Mutating a nanobody against a Pseudomonas TetR-family regulator

The target is a putative TetR-family transcriptional regulator from Pseudomonas: MSGRGRPREFDRHEALVKAMLLFWDKGYDGTSLSELMGVMKIKSPSLYAAFGSKEDLFLEALELYWSTVGEEIWSELYKYERAQDSIQAVLLATARILTREDRPHGCFVTQTDLNSPLPNLRVGLKVLRCKPFEMLKNRLRLGQASREIGEHVDCESLANYYGVVQRGMAMVARDGSPRDALEKVAGHAMGNWGAVVPDPLAH

The starting nanobody, numbered sequentially along its chain, is: EVQLVESGGGLVQPGRSLTLSCAASGFTVSTYDLGWYRQAPGKQRELVAAIYLDLIIYADSVKGRFTISRDNAKNSIYLQMNSLRPEDTALYYCAANALFGILFDYWGQGTQVTVSS

Here is the predicted structure of the unmutated complex.
Amino acid sequence: MSGRGRPREFDRHEALVKAMLLFWDKGYDGTSLSELMGVMKIKSPSLYAAFGSKEDLFLEALELYWSTVGEEIWSELYKYERAQDSIQAVLLATARILTREDRPHGCFVTQTDLNSPLPNLRVGLKVLRCKPFEMLKNRLRLGQASREIGEHVDCESLANYYGVVQRGMAMVARDGSPRDALEKVAGHAMGNWGAVVPDPLAH
Amino acid sequence: EVQLVESGGGLVQPGRSLTLSCAASGFTVSTYDLGWYRQAPGKQRELVAAIYLDLIIYADSVKGRFTISRDNAKNSIYLQMNSLRPEDTALYYCAANALFGILFDYWGQGTQVTVSS
Repeated sequence: MSGRGRPREFDRHEALVKAMLLFWDKGYDGTSLSELMGVMKIKSPSLYAAFGSKEDLFLEALELYWSTVGEEIWSELYKYERAQDSIQAVLLATARILTREDRPHGCFVTQTDLNSPLPNLRVGLKVLRCKPFEMLKNRLRLGQASREIGEHVDCESLANYYGVVQRGMAMVARDGSPRDALEKVAGHAMGNWGAVVPDPLAH
Repeated sequence: EVQLVESGGGLVQPGRSLTLSCAASGFTVSTYDLGWYRQAPGKQRELVAAIYLDLIIYADSVKGRFTISRDNAKNSIYLQMNSLRPEDTALYYCAANALFGILFDYWGQGTQVTVSS
């Protein structure tokens, strides 16, 4: 930190967390700059100097959500030897984490329906919405390489299936569906594993 | 220590081609989100192209003319720029981020591309 002015007027990270929670609860259009400044405990010049615009702040909030709440769920893909167990863990984590009572329900990323004329926000949102599907596809291909999953299985199609299930779980969590109902959804989705991933050793 | 070093910028005439390179160290490019950004004088920095695992994204203004790629063996990222226009004049930055990190955390110093007759 060099030059004129005050180098440490507020905690940028703490302010971003507050903005994220407000946007997650109320959405982009439902959140005013006045409300943001209030919860962030900063004034307009500091907000623009630190974050650029409301749209830039919103994108940073979405990416913070991904690096925190998203990590809590999606890191499960890499904790287990079997892809089957990894996908089950993601679905169960979705039910647990997106129904916590101490923060907004559902997924901040998937509930955001923003048609922005600004290319950076539109691209950033697309990236965050698509990353889970790319991660699922990659994880299934690792299962293929380890011979858990047969070479003929279309991992992209299968990733789309489980990704749609997870996204639907996030949507209804926002709608008030309780954790145990979502855990049953996860159970039904994983109950079809044998039908959609046939035993490769059957031949 | 993560480092990104861009090269390949320069002065070119409209309609010509240029290849930017970004040498990465301190991480493996195959395990990171990767991008090229640019900033023209007086304008905000903007995304040009990015790789998110298997997903490749281009800005509308460069789609069909620019190609992002990576070479895992050389631990490098490239931007092939064809049919260059004066509006492509900018300082070009290579960027990277871990899969669950916040925004692009690692940036190169930039390489200047100037398109003029």

Every structure and binding outcome described here is a computational prediction, not a measurement.

The first design changes the binder's aspartate 54 to arginine and leucine 103 to aspartate. Asp54, in CDR2, forms a salt bridge with target Arg141 and lies near Glu134, while Leu103, in CDR3, rests against target Glu63. The predicted effect on binding is unfavorable, and the starting design remains the current lead. The variant cannot be placed reliably. It may trade a salt bridge for repulsion and bring two carboxylates together, but the mutations cannot be judged separately.

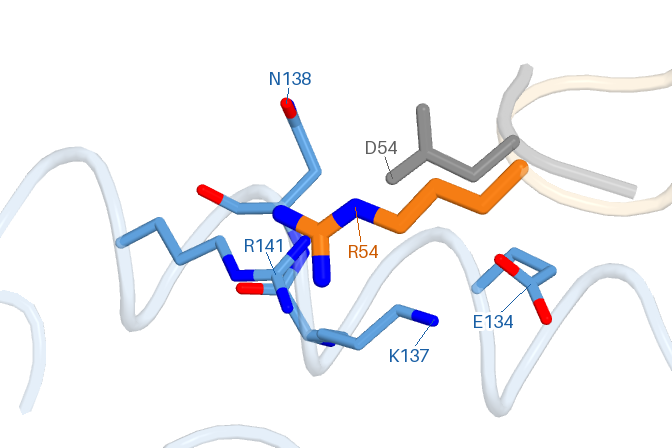
Aspartate 54 to arginine is superposed on the earlier pose, with the old side chain gray, the new one orange, and target Glu134, Lys137, Asn138 and Arg141 blue. Throughout, dashed lines are the polar contacts of just the one model drawn; the description keeps to bonds found in a majority of the models.

Next comes leucine 55 to valine, at a CDR2 position that lies against target Cys130 and Glu134. Predicted binding goes down sharply, and Leu55 stays. No dependable binding mode emerges. Valine is shorter and branches nearer the backbone, so it may fail to reach the helix surface that leucine covers.

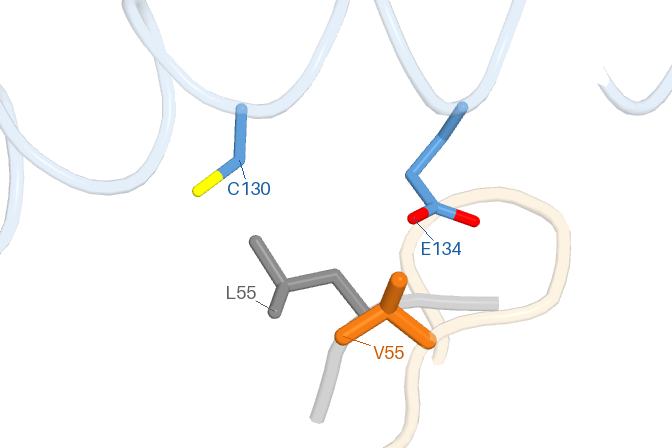
Leucine 55 to valine is shown with target Cys130 and Glu134.

In CDR3, isoleucine 102 to valine shortens a side chain that sits against target Ser67. The modelled interaction gains strength, and this design becomes the current lead. Val102 only grazes Ser67, while the binder's Phe100 picks up a contact with target Gly70. Losing a methyl group may let the loop settle more comfortably along the helix.

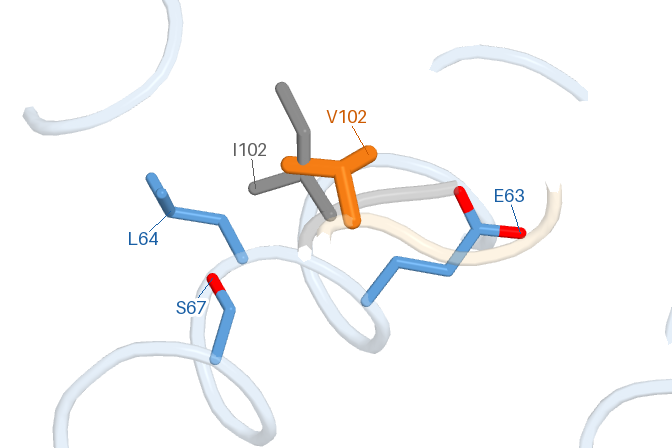
Isoleucine 102 to valine is shown with target Glu63, Leu64 and Ser67.

The next design changes aspartate 54 to lysine. In the current lead, this aspartate pairs with target Lys137 and Arg141, close to Glu134. With lysine, the target is expected to be held far more weakly, so Asp54 is kept. The model finds no convincing pose. Although Glu134 might seem to invite a positive charge, the basic residues beside it probably matter more.

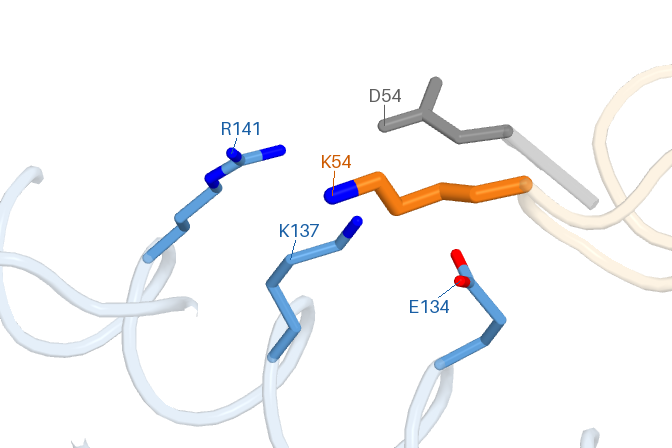
Aspartate 54 to lysine is superposed on the earlier pose beside target Glu134, Lys137 and Arg141.

Valine 102 to tyrosine and leucine 103 to tyrosine come together, replacing residues that brush target Ser67 and lean on Glu63, respectively. The complex is predicted to form more readily, and both mutations enter the current lead. Tyr102 lies against target Leu16, Glu60 and Leu64 and hydrogen bonds to Glu60, which Tyr103 also touches. The rings probably help by covering more surface, though neither can take the credit alone. The gain comes despite binder Lys63 now sitting near the similarly charged target Lys126.

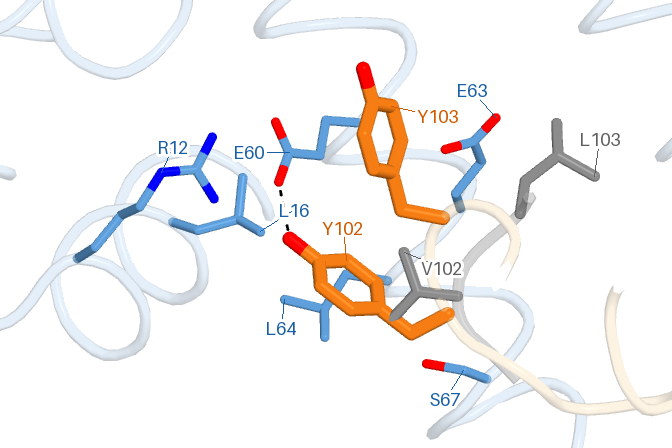
Valine 102 to tyrosine and leucine 103 to tyrosine are shown with target Arg12, Leu16, Glu60, Glu63, Leu64 and Ser67.

In CDR1, aspartate 33 to glutamine replaces the partner in a salt bridge with target Lys131. The prediction is that binding would be improved, and Gln33 is carried forward. It meets the same lysine through a hydrogen bond. A neutral amide is cheaper to strip of water than a carboxylate, and glutamine reaches farther, either of which could outweigh the lost charge pairing.

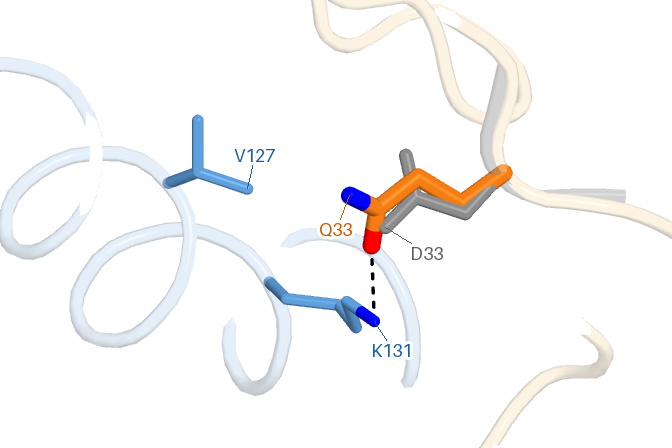
Aspartate 33 to glutamine is shown with target Val127 and Lys131.

Isoleucine 57 to tyrosine alters a CDR2 residue nestled against target Lys126 and Val127. The computed effect is strongly unfavorable, and the current lead stands. There is no trustworthy pose to inspect, but the ring may be too large or its tip too polar for this spot.

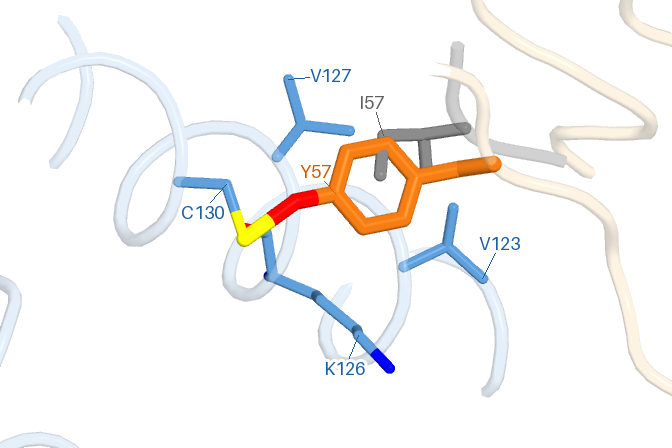
Isoleucine 57 to tyrosine is shown with target Val123, Lys126, Val127 and Cys130.

Back in CDR3, the mutation is leucine 99 to valine. The leucine touches target Tyr78 and Met135, and its backbone hydrogen bonds to Trp66. Predicted binding stays about where it was, so Leu99 remains. Val99 keeps the Trp66 bond and the Met135 contact, gives up Tyr78, and gains packing and a backbone hydrogen bond with target Lys131. Binder Leu55 meanwhile loses touch with that lysine, and these exchanges appear to cancel.

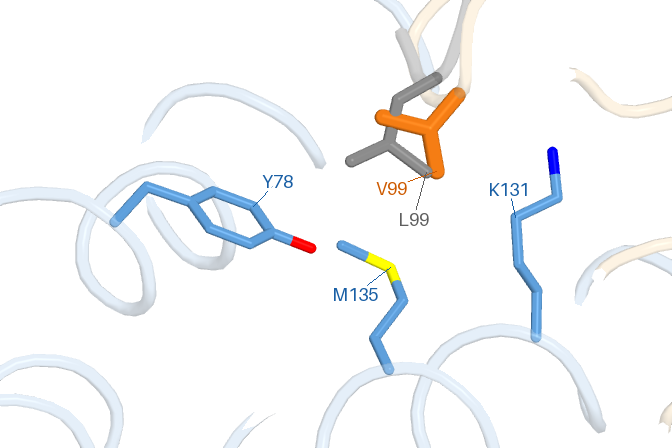
Leucine 99 to valine is shown with target Tyr78, Lys131 and Met135.

Another design combines leucine 55 to phenylalanine with tyrosine 102 to phenylalanine. Leu55 covers target Cys130, Lys131 and Glu134, while Tyr102 contacts target Leu16 and Leu64 and hydrogen bonds to Glu60. The modelled interaction loses much of its strength against the current lead, and neither mutation is kept. The binder docks differently, with Phe55 against target Tyr78, Arg139 and Leu142, and Phe102 against target Leu59, Glu63, Gly124 and Leu128. Crowding at 55, the missing hydroxyl at 102, or both could disfavor the earlier arrangement.

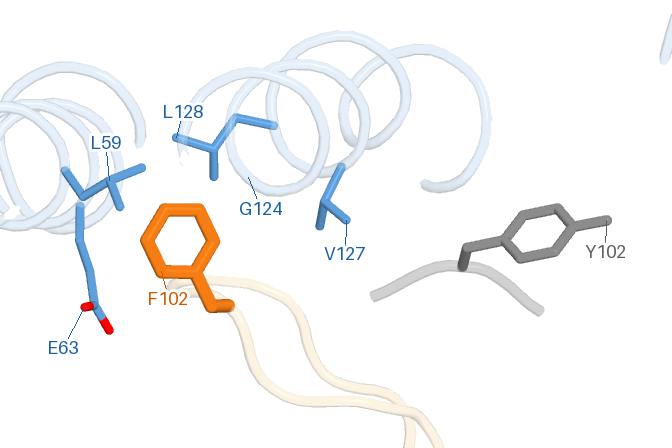
Tyrosine 102 to phenylalanine is shown in superposed binders with target Leu59, Glu63, Gly124, Val127 and Leu128.

Aspartate 54 to glutamate is then paired with tyrosine 102 to valine. Asp54 bridges to target Lys137 and Arg141 and has a backbone hydrogen bond with Glu134, and Tyr102 occupies the target's Leu16, Glu60 and Leu64 patch. The target is predicted to be held about equally tightly, leaving the current lead unchanged. Glu54 preserves the aspartate's interactions, suggesting that charge matters more than length here. Val102 falls back to target Ser67, and binder Leu55 and Phe100 lose target Lys131 and Gly70, respectively. The contacts do not explain why these losses cost so little.

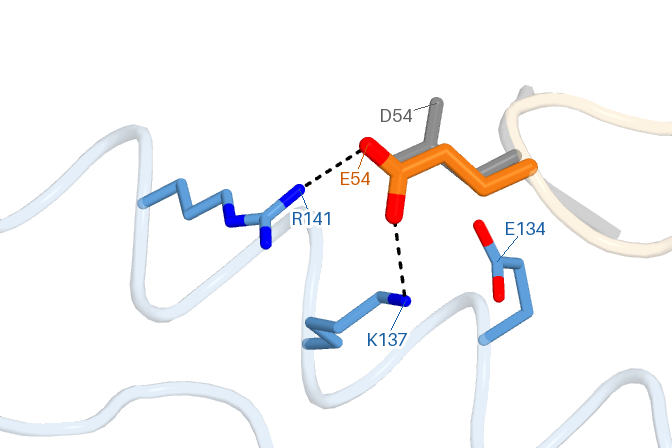
Aspartate 54 to glutamate is shown with target Glu134, Lys137 and Arg141.

Isoleucine 57 to leucine moves the branch point of the side chain facing target Lys126 and Val127. The complex is expected to form far less readily, and Ile57 is retained. The variant has no well-defined placement. Since leucine is the same size and tyrosine also fares badly, the position may depend on isoleucine's particular beta-branched shape.

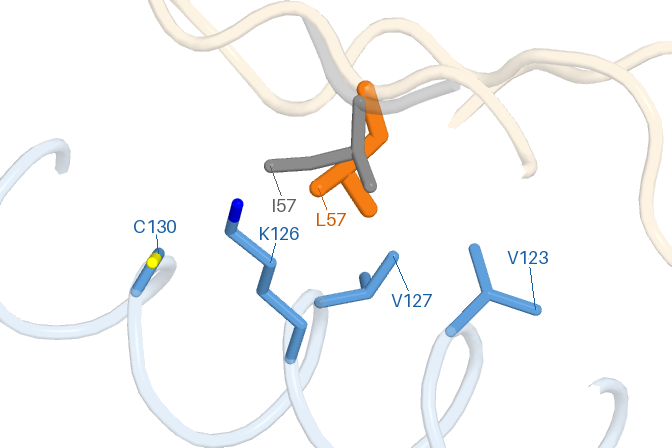
Isoleucine 57 to leucine is superposed on the earlier pose beside target Val123, Lys126, Val127 and Cys130.

The next pair is tyrosine 52 to phenylalanine and tyrosine 103 to leucine. In the current lead, Tyr52 of CDR2 lies across target Lys131, Glu134 and Met135, and Tyr103 rests on target Glu63. Binding would, by the prediction, be severely compromised, so both tyrosines stay. Yet Phe52 keeps the same neighbors and Leu103 touches target Glu60 and Glu63, while binder Leu55 slips off target Lys131. Such small changes do not explain so large a drop, nor show which mutation is responsible.

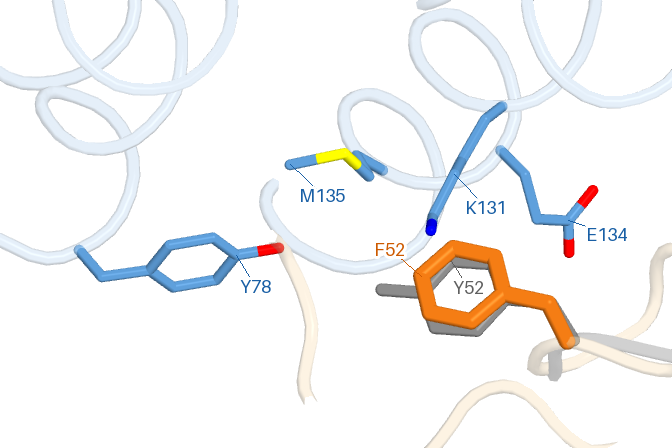
Tyrosine 52 to phenylalanine is shown with target Tyr78, Lys131, Glu134 and Met135.

Alanine 59 to methionine lengthens a CDR2 residue that just skims target Val123. The computed effect is roughly neutral, and Ala59 stays. Methionine makes the same glancing contact, so its extra atoms probably lie mostly outside the interface.

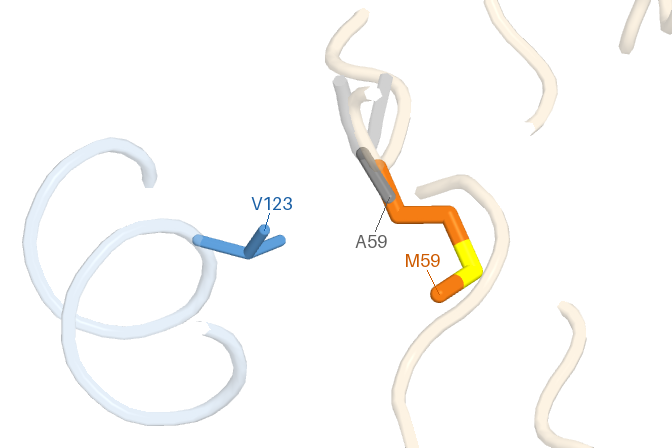
Alanine 59 to methionine is shown with target Val123.

Aspartate 54 to lysine now appears alongside tyrosine 103 to aspartate. Asp54 pairs with target Lys137 and Arg141, and Tyr103 leans on target Glu63. Predicted binding falls steeply, and the design is set aside. The binder adopts another pose, in which Lys54 has no consistent partner and Asp103 scarcely reaches target Lys131. Both mutations would put like charges together in the earlier pose. Lysine at 54 was already very damaging alone, so the share due to Asp103 is unknown.

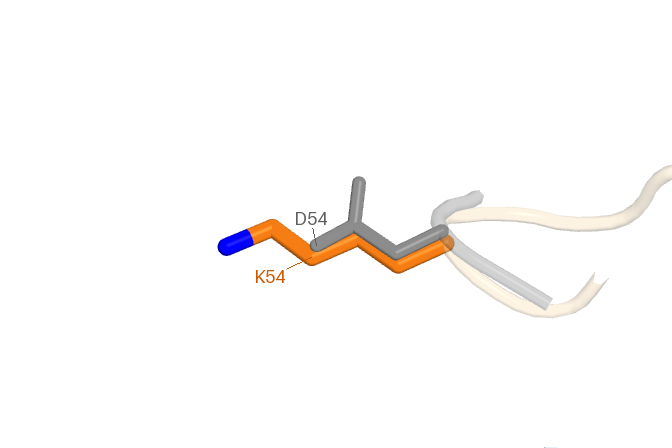
Aspartate 54 to lysine is shown with the two binders superposed.

Leucine 53 to arginine changes a CDR2 residue lying against target Glu134 and Asn138. The modelled interaction is weaker than that of the current lead, which keeps Leu53. Arg53 does form a salt bridge, but with target Glu71 and in a different docking arrangement. A long, charged side chain may fit poorly where leucine sits, and the new ion pair apparently does not compensate.

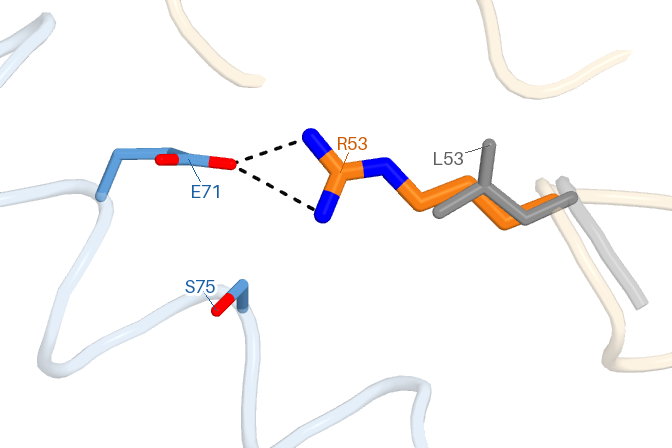
Leucine 53 to arginine is shown in superposed binders with target Glu71 and Ser75.

Leucine 53 to glycine and aspartate 54 to glutamate alter adjacent residues that together engage target Glu134, Lys137, Asn138 and Arg141. Should both be adopted, the predicted hold on the target is far weaker, so neither is carried forward. No reliable pose is found. Because glutamate was tolerated in another pairing, suspicion falls on glycine, which removes packing and loosens the loop, although it is not tested alone.

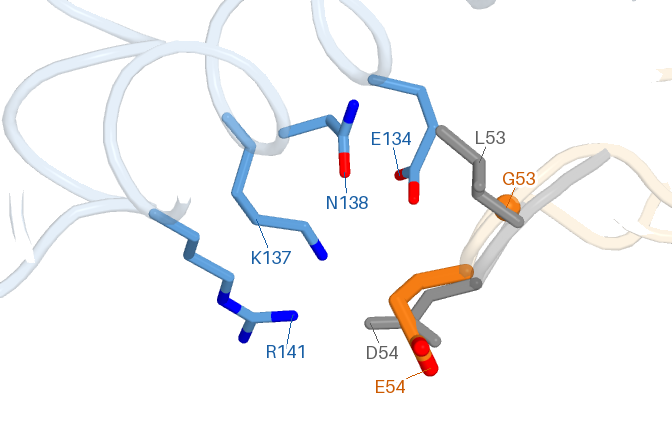
Leucine 53 to glycine and aspartate 54 to glutamate are superposed on the earlier pose beside target Glu134, Lys137, Asn138 and Arg141.

Tyrosine 102 to isoleucine restores the starting residue in place of the ring that contacts target Leu16, Glu60 and Leu64. The complex is predicted to form less readily, and Tyr102 stays. Ile102 sits against target Ser67, without the Glu60 hydrogen bond, and binder Leu55 loses target Lys131. Shorter reach may contribute, but valine was tolerated alongside Glu54 and earlier outperformed isoleucine, so isoleucine may also fit awkwardly here.

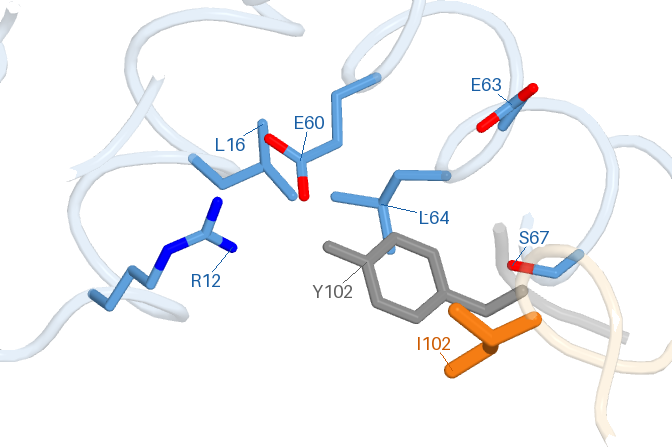
Tyrosine 102 to isoleucine is shown with target Arg12, Leu16, Glu60, Glu63, Leu64 and Ser67.

Phenylalanine 100 to alanine changes the CDR3 residue set among target Trp66, Gly70, Glu71, Trp74, Ser75 and Met135. Binding is expected to be badly compromised, and Phe100 is kept. Ala100 makes only a faint contact with Glu71. Binder Leu99 loses its backbone bond to Trp66, and Tyr102 loses both target Leu16 and its hydrogen bond to Glu60, although binder Ile57 gains target Cys130. The ring probably fills a hollow between helices and steadies the surrounding loop.

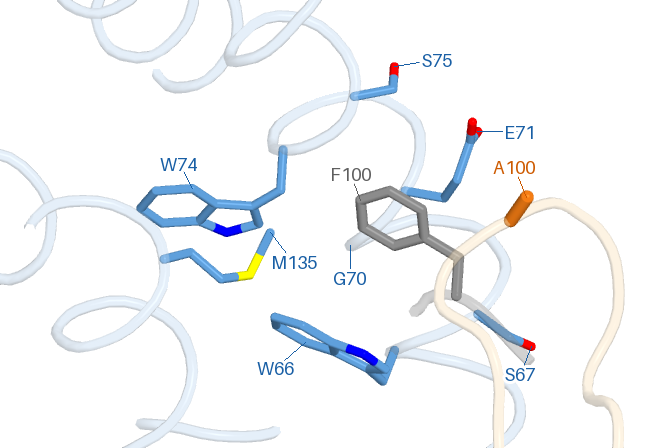
Phenylalanine 100 to alanine is shown with target Trp66, Ser67, Gly70, Glu71, Trp74, Ser75 and Met135.

The best design overall carries aspartate 33 to glutamine, isoleucine 102 to tyrosine and leucine 103 to tyrosine. Its interface is confidently modelled, and it is predicted to bind far better than the starting nanobody.

Its sequence is: EVQLVESGGGLVQPGRSLTLSCAASGFTVSTYQLGWYRQAPGKQRELVAAIYLDLIIYADSVKGRFTISRDNAKNSIYLQMNSLRPEDTALYYCAANALFGYYFDYWGQGTQVTVSS

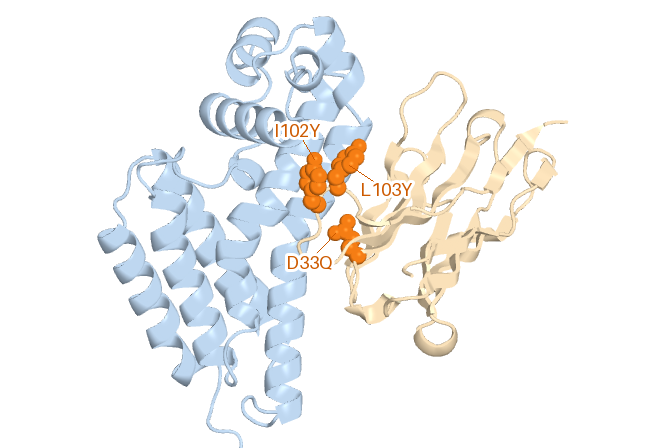
The whole final complex shows the target in pale blue and the binder in pale orange, with binder Gln33, Tyr102 and Tyr103 as orange spheres.

Against this target, the predictions favor a binder that grips the helices with both CDR2 and CDR3. In CDR2, they favor an acidic residue at 54 facing target Lys137 and Arg141, flanked by leucines at 53 and 55, with isoleucine at 57 against target Lys126 and Val127. Shape appears critical at 55 and 57, where even conservative mutations are very costly. Tyr52 is safest retained, though it was changed only together with Tyr103.

In CDR3, the predictions favor a large aromatic residue at 100, seated among target Trp66, Trp74 and Met135, and the tyrosine pair at 102 and 103, reaching toward target Leu16, Glu60, Glu63 and Leu64. In CDR1, neutral glutamine at 33 is preferred to aspartate opposite target Lys131. Methionine at 59 and valine at 99 are tolerated without benefit, as is valine at 102 together with glutamate at 54. The changes to avoid, on these predictions, are a positive charge at 53 or 54, reshaping the aliphatic side chains at 55 and 57, returning to isoleucine at 102, and removing the ring at 100.